The target was a MoaD/ThiS family protein from Chitinophagaceae, a member of a group of small sulfur carriers with a ubiquitin-like fold. The binding site was a helical face of mixed charged and hydrophobic residues, together with the neighbouring loops, and the binder was a nanobody of 116 residues.

Target sequence: MTDTLTIRCFGQLTELLGGDKLVMPIVSDSDELLRSLINKYPFLLTTKFIVSIDRKVIRTKTQLTSESEIAIMPPFSGG

Starting nanobody: QVQLQESGGGLVQAGGSLRLSCAASGNTSGIDVMGWYRQAPGKEREFVAGISRGGTNYADSVKGRFTISRDNAKNTVYLQMNSLKPEDTAVYYCAARELYPLSSYWGQGTQVTVSS

Predicted starting complex, target first:
Amino acid sequence: MTDTLTIRCFGQLTELLGGDKLVMPIVSDSDELLRSLINKYPFLLTTKFIVSIDRKVIRTKTQLTSESEIAIMPPFSGG
Amino acid sequence: QVQLQESGGGLVQAGGSLRLSCAASGNTSGIDVMGWYRQAPGKEREFVAGISRGGTNYADSVKGRFTISRDNAKNTVYLQMNSLKPEDTAVYYCAARELYPLSSYWGQGTQVTVSS
Repeated sequence: MTDTLTIRCFGQLTELLGGDKLVMPIVSDSDELLRSLINKYPFLLTTKFIVSIDRKVIRTKTQLTSESEIAIMPPFSGG
Repeated sequence: QVQLQESGGGLVQAGGSLRLSCAASGNTSGIDVMGWYRQAPGKEREFVAGISRGGTNYADSVKGRFTISRDNAKNTVYLQMNSLKPEDTAVYYCAARELYPLSSYWGQGTQVTVSS
């Protein structure tokens, strides 16, 4: 069985990423998550966005499980 | 807090090669992903190549001709450009991204001109 992560997309990122959710193979931490996202979607190298894990914006390397709630969104309301 | 400086641009004949360099200075300990973009006159800036510990990625238009590499000790990323074509003529920009926070930075750009 291959474990996967689901990432919820919000705001203008839904159009840029092709939907309101992304599914990808599980990775162990937020470093791998961010590198994989930017590799698959190169515009993320320079686009402003934020990521939350379990409803907390990540500020340091954060471990992930298949139960982690992951979201990607623009950094500002209305921004 | 982070400055990116490109170098290595210039005029080259079609079929030739150039190697671009981008040196990062300042508080560079947080930089994780680096890459190259280019902008030709009258066109939008487009992705060329990116590199991180997760690997490399290339635009289809440069695959097989361009190679991105990185010297972490020097905080420098390189773009080896081979088999250059006139359509590669552009200003090439270095870009970098931290992961925590997700800050990004641009260089000033270096001109590459490929004559036929």

All structures and effects of edits described here were computed, not measured. Residues are numbered sequentially along each chain rather than by an antibody scheme. Each variant was built on, and compared with, the best design so far, called the baseline.

The first edit, Y100S, replaced a CDR3 tyrosine that hydrogen-bonded to the target's S30 and D31 and lay against L34 and the stretch from I58 to K61. The variant was predicted to lose affinity. Serine still bonded to D31, touched T60 and found the K61 backbone, but it could not reach S30, L34, I58 or R59. The smaller contact area probably accounted for the loss in this setting.

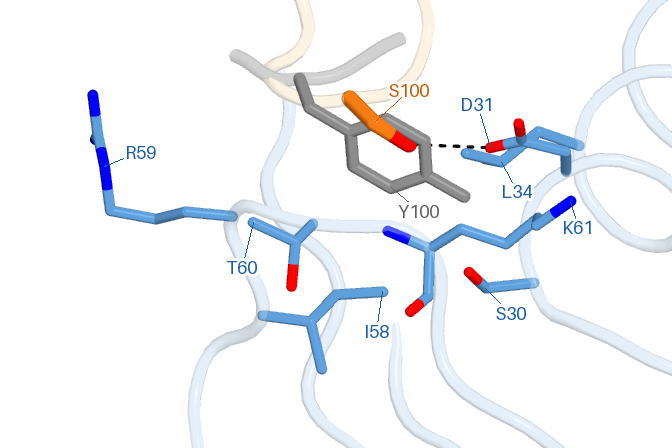
Y100S beside target S30, D31, L34 and I58 to K61, with the old side chain gray, the new one orange and the target's residues blue. In every panel, a dashed line is a polar contact in that particular model; the description keeps to bonds found in a majority of the models.

D32M, G55P and N57H came together. In CDR1, D32 had formed a salt bridge with the target's R35; in CDR2, G55 had grazed N39 and N57 had bonded to its backbone. With these edits, the binder was expected to bind far less tightly. No reliable complex emerged, and the lost charge, the stiffened loop and the bulkier histidine were all possible causes.

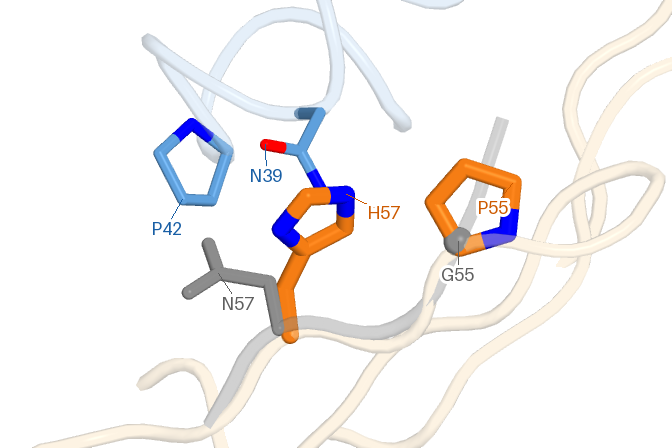
N57H and G55P, laid onto the baseline's pose, near target N39 and P42.

The next variant carried S52G, L99G and L102M. S52 in CDR2 had rested against the target's R35, while in CDR3, L99 had covered D31 and L34, and L102 had met L34 and F49. It was predicted to underperform the baseline badly and could not be placed with confidence. Thinning the hydrophobic cover over L34 may have contributed.

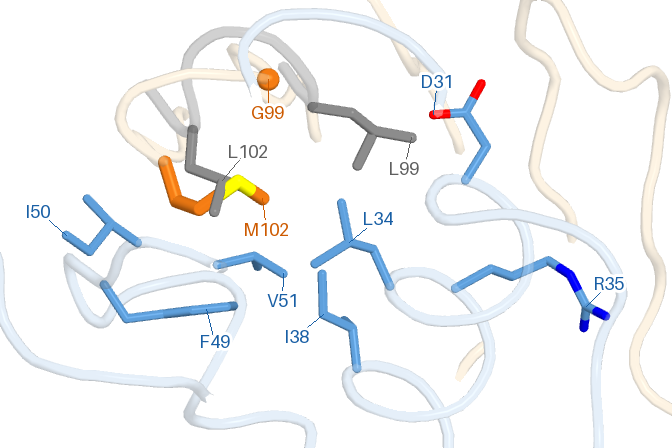
L102M and L99G near target D31, L34, I38 and F49.

N57V, L99S and Y100V altered the binder's bond to the N39 backbone and two of its contacts with D31 and L34. The set appeared strongly detrimental to predicted binding, and the binder's position became uncertain. Valine side chains cannot hydrogen-bond and serine offers little nonpolar surface, so any of the three could have been responsible.

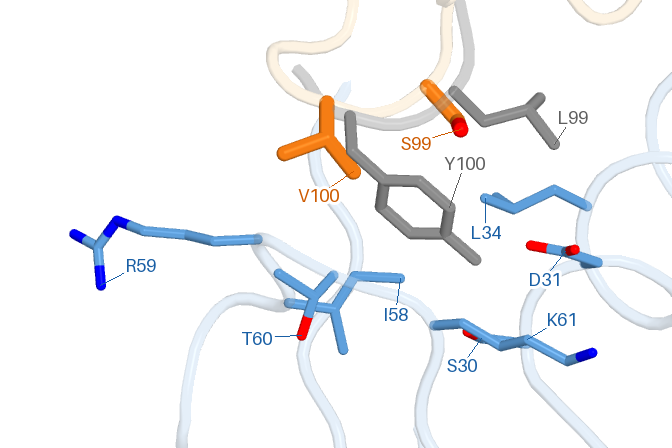
Y100V and L99S, laid onto the baseline's pose, near target D31, L34 and I58 to K61.

S52R, R97L and S104R followed. S52 had adjoined the target's R35, and S104 in CDR3 had brushed L45 and T46. R97, also in CDR3, had lain along I38, L45 and F49 while bonding to the backbone of L44, L45 and T47. The modelled complex was likely much looser than the baseline's, with no dependable geometry. A new arginine beside the target's R35 may have been repelled, though no edit was isolated.

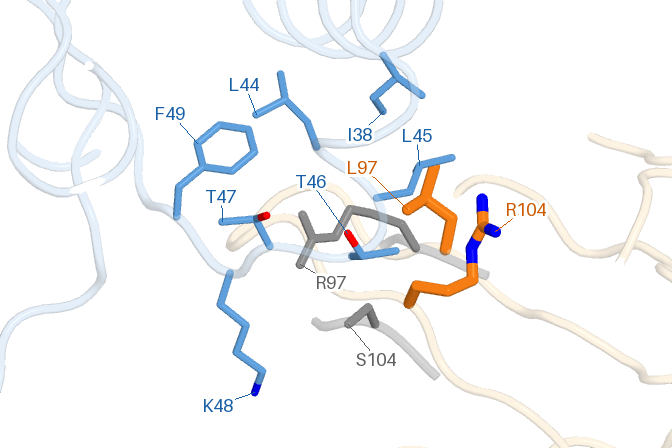
R97L and S104R near target I38 and L44 to F49.

R53D, Y100N and S104Q changed a CDR2 arginine that sat against the like-charged target R35, along with the broadly contacting tyrosine and the peripheral serine. Swapping them in was predicted to leave a much weaker binder. D53 touched R35 without forming a salt bridge, N100 made the same reduced contacts as serine had, and Q104 bonded to the T46 backbone. The binder's R97 also lost its bond to the L45 backbone. The new contacts apparently fell short of replacing the old.

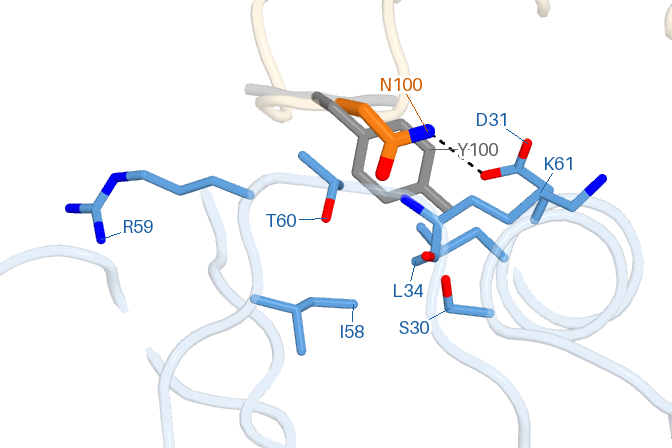
Y100N beside target S30, D31, L34 and I58 to K61.

G54D added a carboxylate where a CDR2 glycine had only skimmed the target's R35. The variant was predicted to keep about the same affinity. D54 formed a salt bridge with R35, while the binder's framework Y37 lost contact with T46. The two effects may have cancelled, or the ion pair may have been worth little in competition with water. The baseline was retained.

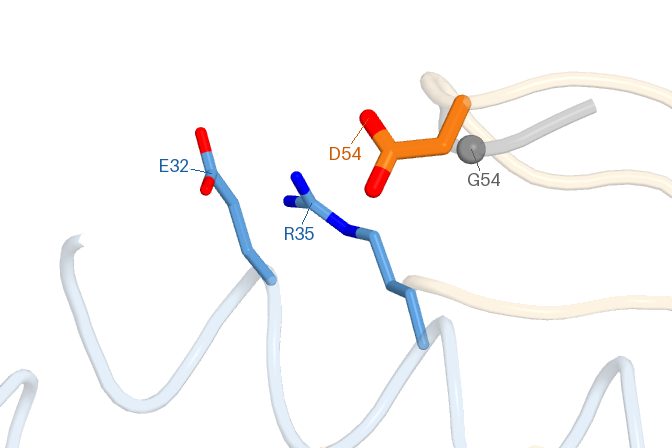
G54D near target E32 and R35.

V33I, R97Q and Y100S were then combined. V33 in CDR1 had touched the target's I38 and L45, R97 had gripped the backbone around L45, and Y100 had spanned from D31 to K61. With these edits, the binder was expected to bind more tightly, and all three entered the baseline.

I33 now met the target's R35 and I38. Q97 stayed against I38 and L45 but gave up F49 and the backbone bonds, and S100 bonded to D31 and the K61 backbone while touching T60 and K61. Elsewhere, the binder's N57 gained a further bond to N39 and its L99 reached R35, although its D32 drew near the like-charged D31. Since Y100S alone had been unfavourable, the gain presumably came from the other edits or from the combination, perhaps through a better seating on the helix.

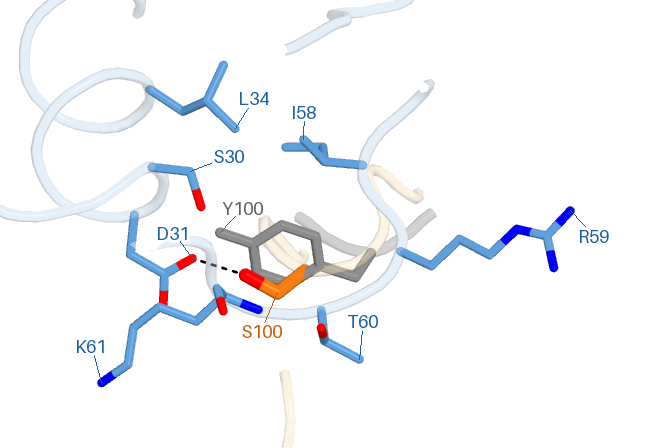
Y100S beside target S30, D31, L34 and I58 to K61.

S100G removed the serine side chain that lay by the target's D31, T60 and K61. This variant was predicted to fall far behind the new baseline, and no trustworthy pose was found. Glycine lacks the hydroxyl and makes a loop more flexible, either of which could have unsettled CDR3.

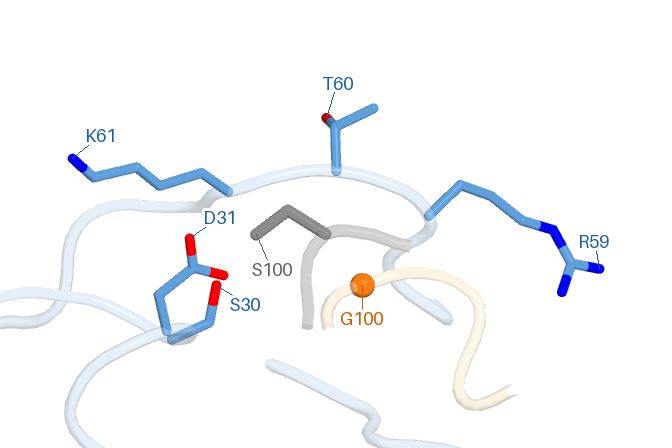
S100G near target D31, T60 and K61.

D32N neutralised the aspartate that paired with the target's R35 but also lay close to D31. The edit appeared highly detrimental to predicted binding, leaving the complex ill defined. Because asparagine nearly matches aspartate in shape, the result suggested that the salt bridge mattered more than the nearby repulsion.

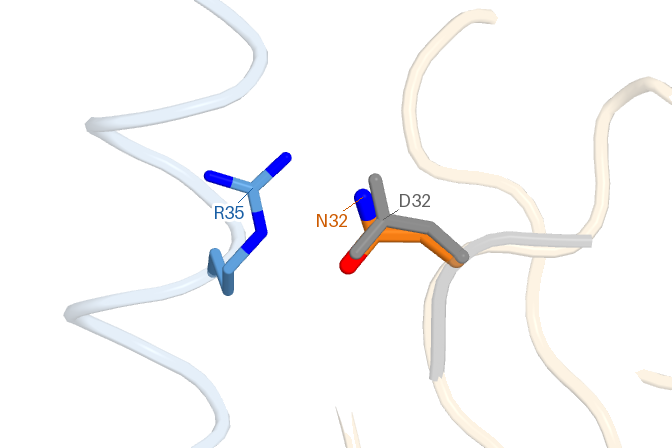
D32N, laid onto the baseline's pose, beside target R35.

L99M exchanged the leucine nestled among the target's D31, L34 and R35 for another hydrophobic residue. The predicted complex was likely far looser, and its arrangement was unresolved. Hydrophobicity alone seemed insufficient here: leucine's compact, branched shape probably fitted the helix better than a longer, more mobile chain.

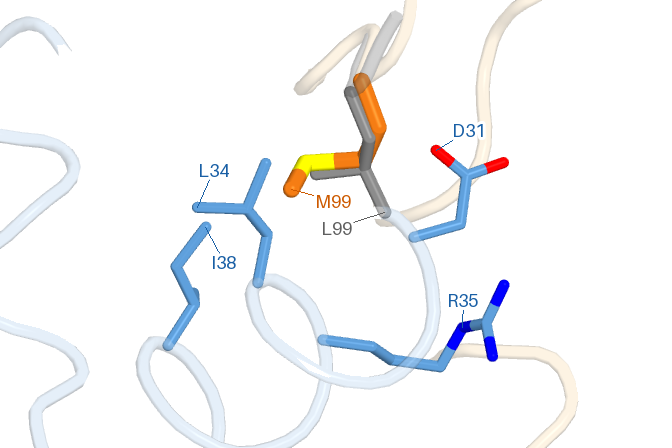
L99M, laid onto the baseline's pose, near target D31, L34, R35 and I38.

I33Y, R53H and P101G were applied together. I33 had touched the target's R35 and I38, R53 had flanked R35, and P101 in CDR3 had leaned on R59. These swaps were expected to make a far weaker binder, and no credible placement was obtained. Crowding by tyrosine and the loss of proline's rigidity were both plausible causes.

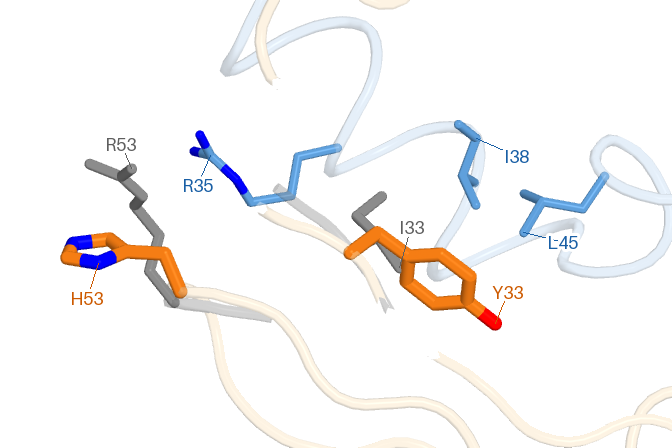
I33Y and R53H, laid onto the baseline's pose, near target R35, I38 and L45.

R53D, P101D and L102I put acids at the positions facing the target's R35 and R59 and reshaped the leucine on L34 and F49. The variant was predicted to lose much of its affinity and had no settled pose. Matching charges on paper apparently could not make up for the accompanying changes in shape.

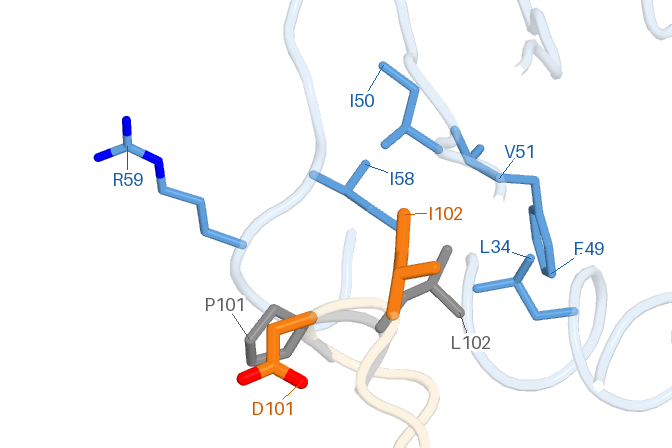
L102I and P101D, laid onto the baseline's pose, near target L34, F49 and R59.

N57V was next made alone, replacing an asparagine that now lay against the target's N39 and hydrogen-bonded to it, backbone included. The binder was expected to bind much less tightly, and it could not be positioned reliably. Loss of the amide's hydrogen bonds was the likely reason.

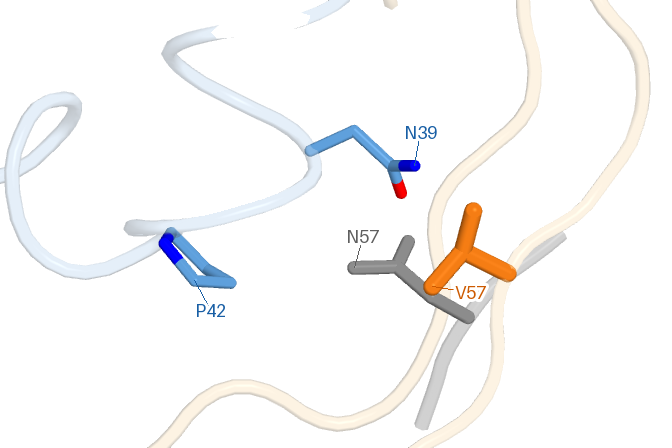
N57V near target N39 and P42.

G54D was tried again on the current baseline, where the glycine still made only glancing contact with the target's R35. It was predicted to outperform the baseline and was carried forward. D54 rested against R35, this time without a salt bridge, and a hydrogen bond to N39 passed from the binder's N57 to its S52, with N57 keeping its bond to the backbone. Added contact and a small adjustment of CDR2 may have helped, but the contacts did not fully explain why the edit paid off only here.

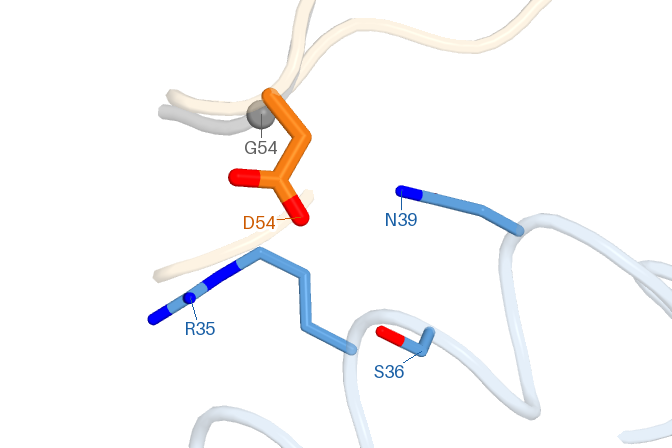
G54D near target R35, S36 and N39.

S52T, Q97R and S100G altered the serine now bridging the target's R35 and N39, the glutamine on I38 and L45, and the serine bonded to D31. The set appeared severely detrimental to predicted binding and gave no convincing complex. S100G had done as much by itself earlier, so little could be inferred about the other two.

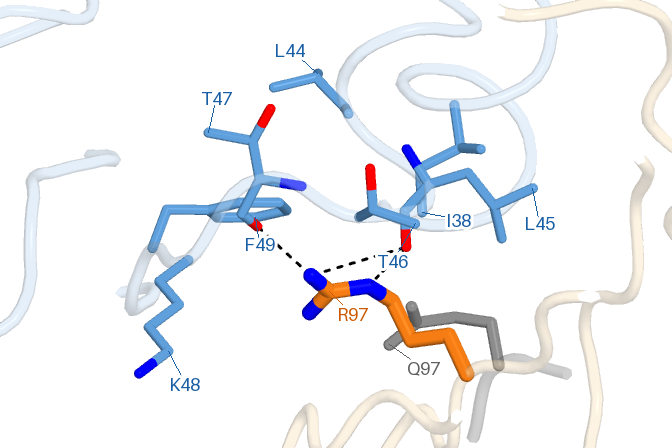
Q97R near target I38 and L44 to F49.

D54Q, P101E and L102Y replaced the binder's contacts with R35, with R59, and with L34 and F49, respectively. The computed complex was likely much looser, and its orientation was in doubt. The edits removed a charge, released a proline's constraint and enlarged a hydrophobic contact, and their effects could not be separated.

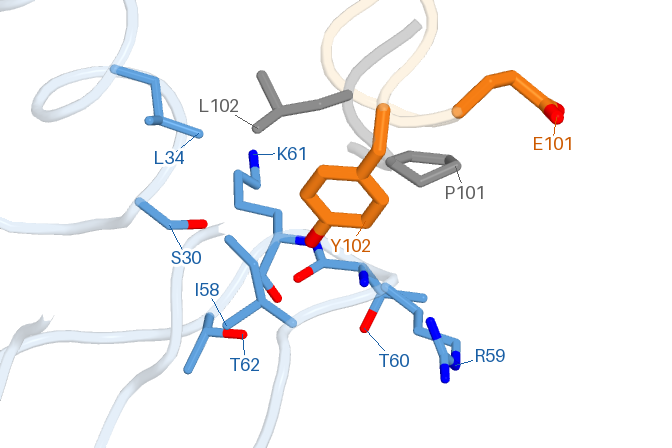
L102Y and P101E, laid onto the baseline's pose, near target L34 and I58 to T62.

I33L, L102F and S104F changed the isoleucine on the target's R35 and I38, the leucine on L34 and F49, and a serine at the edge of L45. Introducing them was predicted to yield a far weaker binder, again without a secure pose. The aromatic rings may have been too large for the space available.

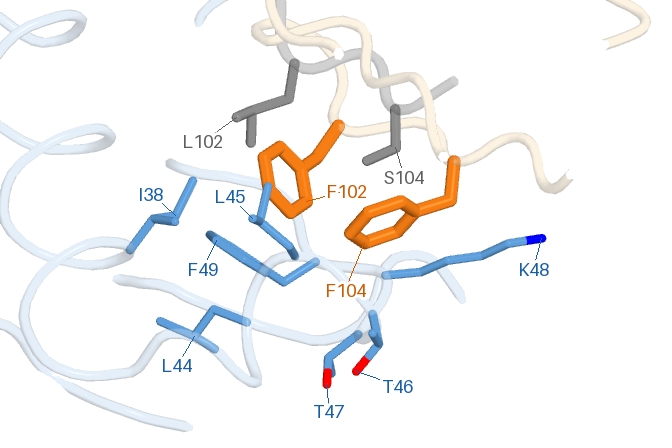
L102F and S104F near target I38, L45, T46 and F49.

The best design overall carried V33I, G54D, R97Q and Y100S. It was predicted to bind better than the starting nanobody, with a confidently modelled interface.

Final nanobody: QVQLQESGGGLVQAGGSLRLSCAASGNTSGIDIMGWYRQAPGKEREFVAGISRDGTNYADSVKGRFTISRDNAKNTVYLQMNSLKPEDTAVYYCAAQELSPLSSYWGQGTQVTVSS

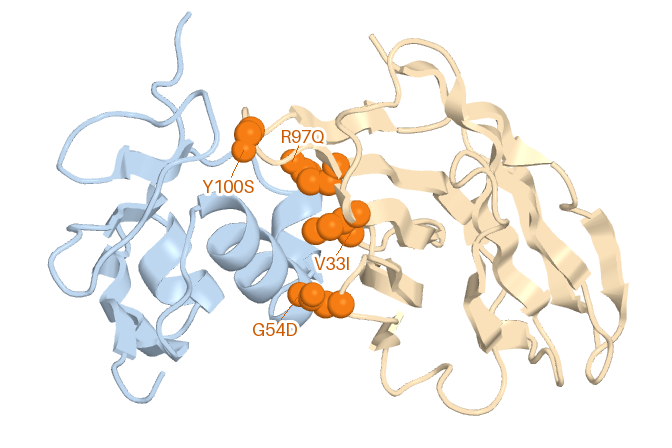
The whole final complex, with the target pale blue, the binder pale orange and the side chains that differ from the start as orange spheres.

The predictions favoured a binder fitted closely to the target's helix from D31 to N39. Single edits made the clearest case for four binder positions: an acid at 32 to pair with R35, a hydrogen-bonding amide at 57 for N39, leucine at 99 against D31, L34 and R35, and a side chain at 100 able to bond to D31. Serine sufficed at 100 in the company of I33 and Q97, which covered the target's I38 and, through Q97, L45. Aspartate at 54 was favoured only in that same background.

The binder's S52, R53, P101 and L102 completed the contacts with R35, N39, R59, L34 and F49, while its framework Y37, F47 and W106 covered the patch formed by P42, L45 and T46. The case for keeping these was less direct, since the loop residues were changed only in combinations and the framework not at all. The predictions argued against neutralising position 32, making 57 nonpolar, or putting methionine at 99 or glycine at 100. More tentatively, they disfavoured aromatic bulk at 33 and 102 and charges added merely because an opposite charge lay nearby.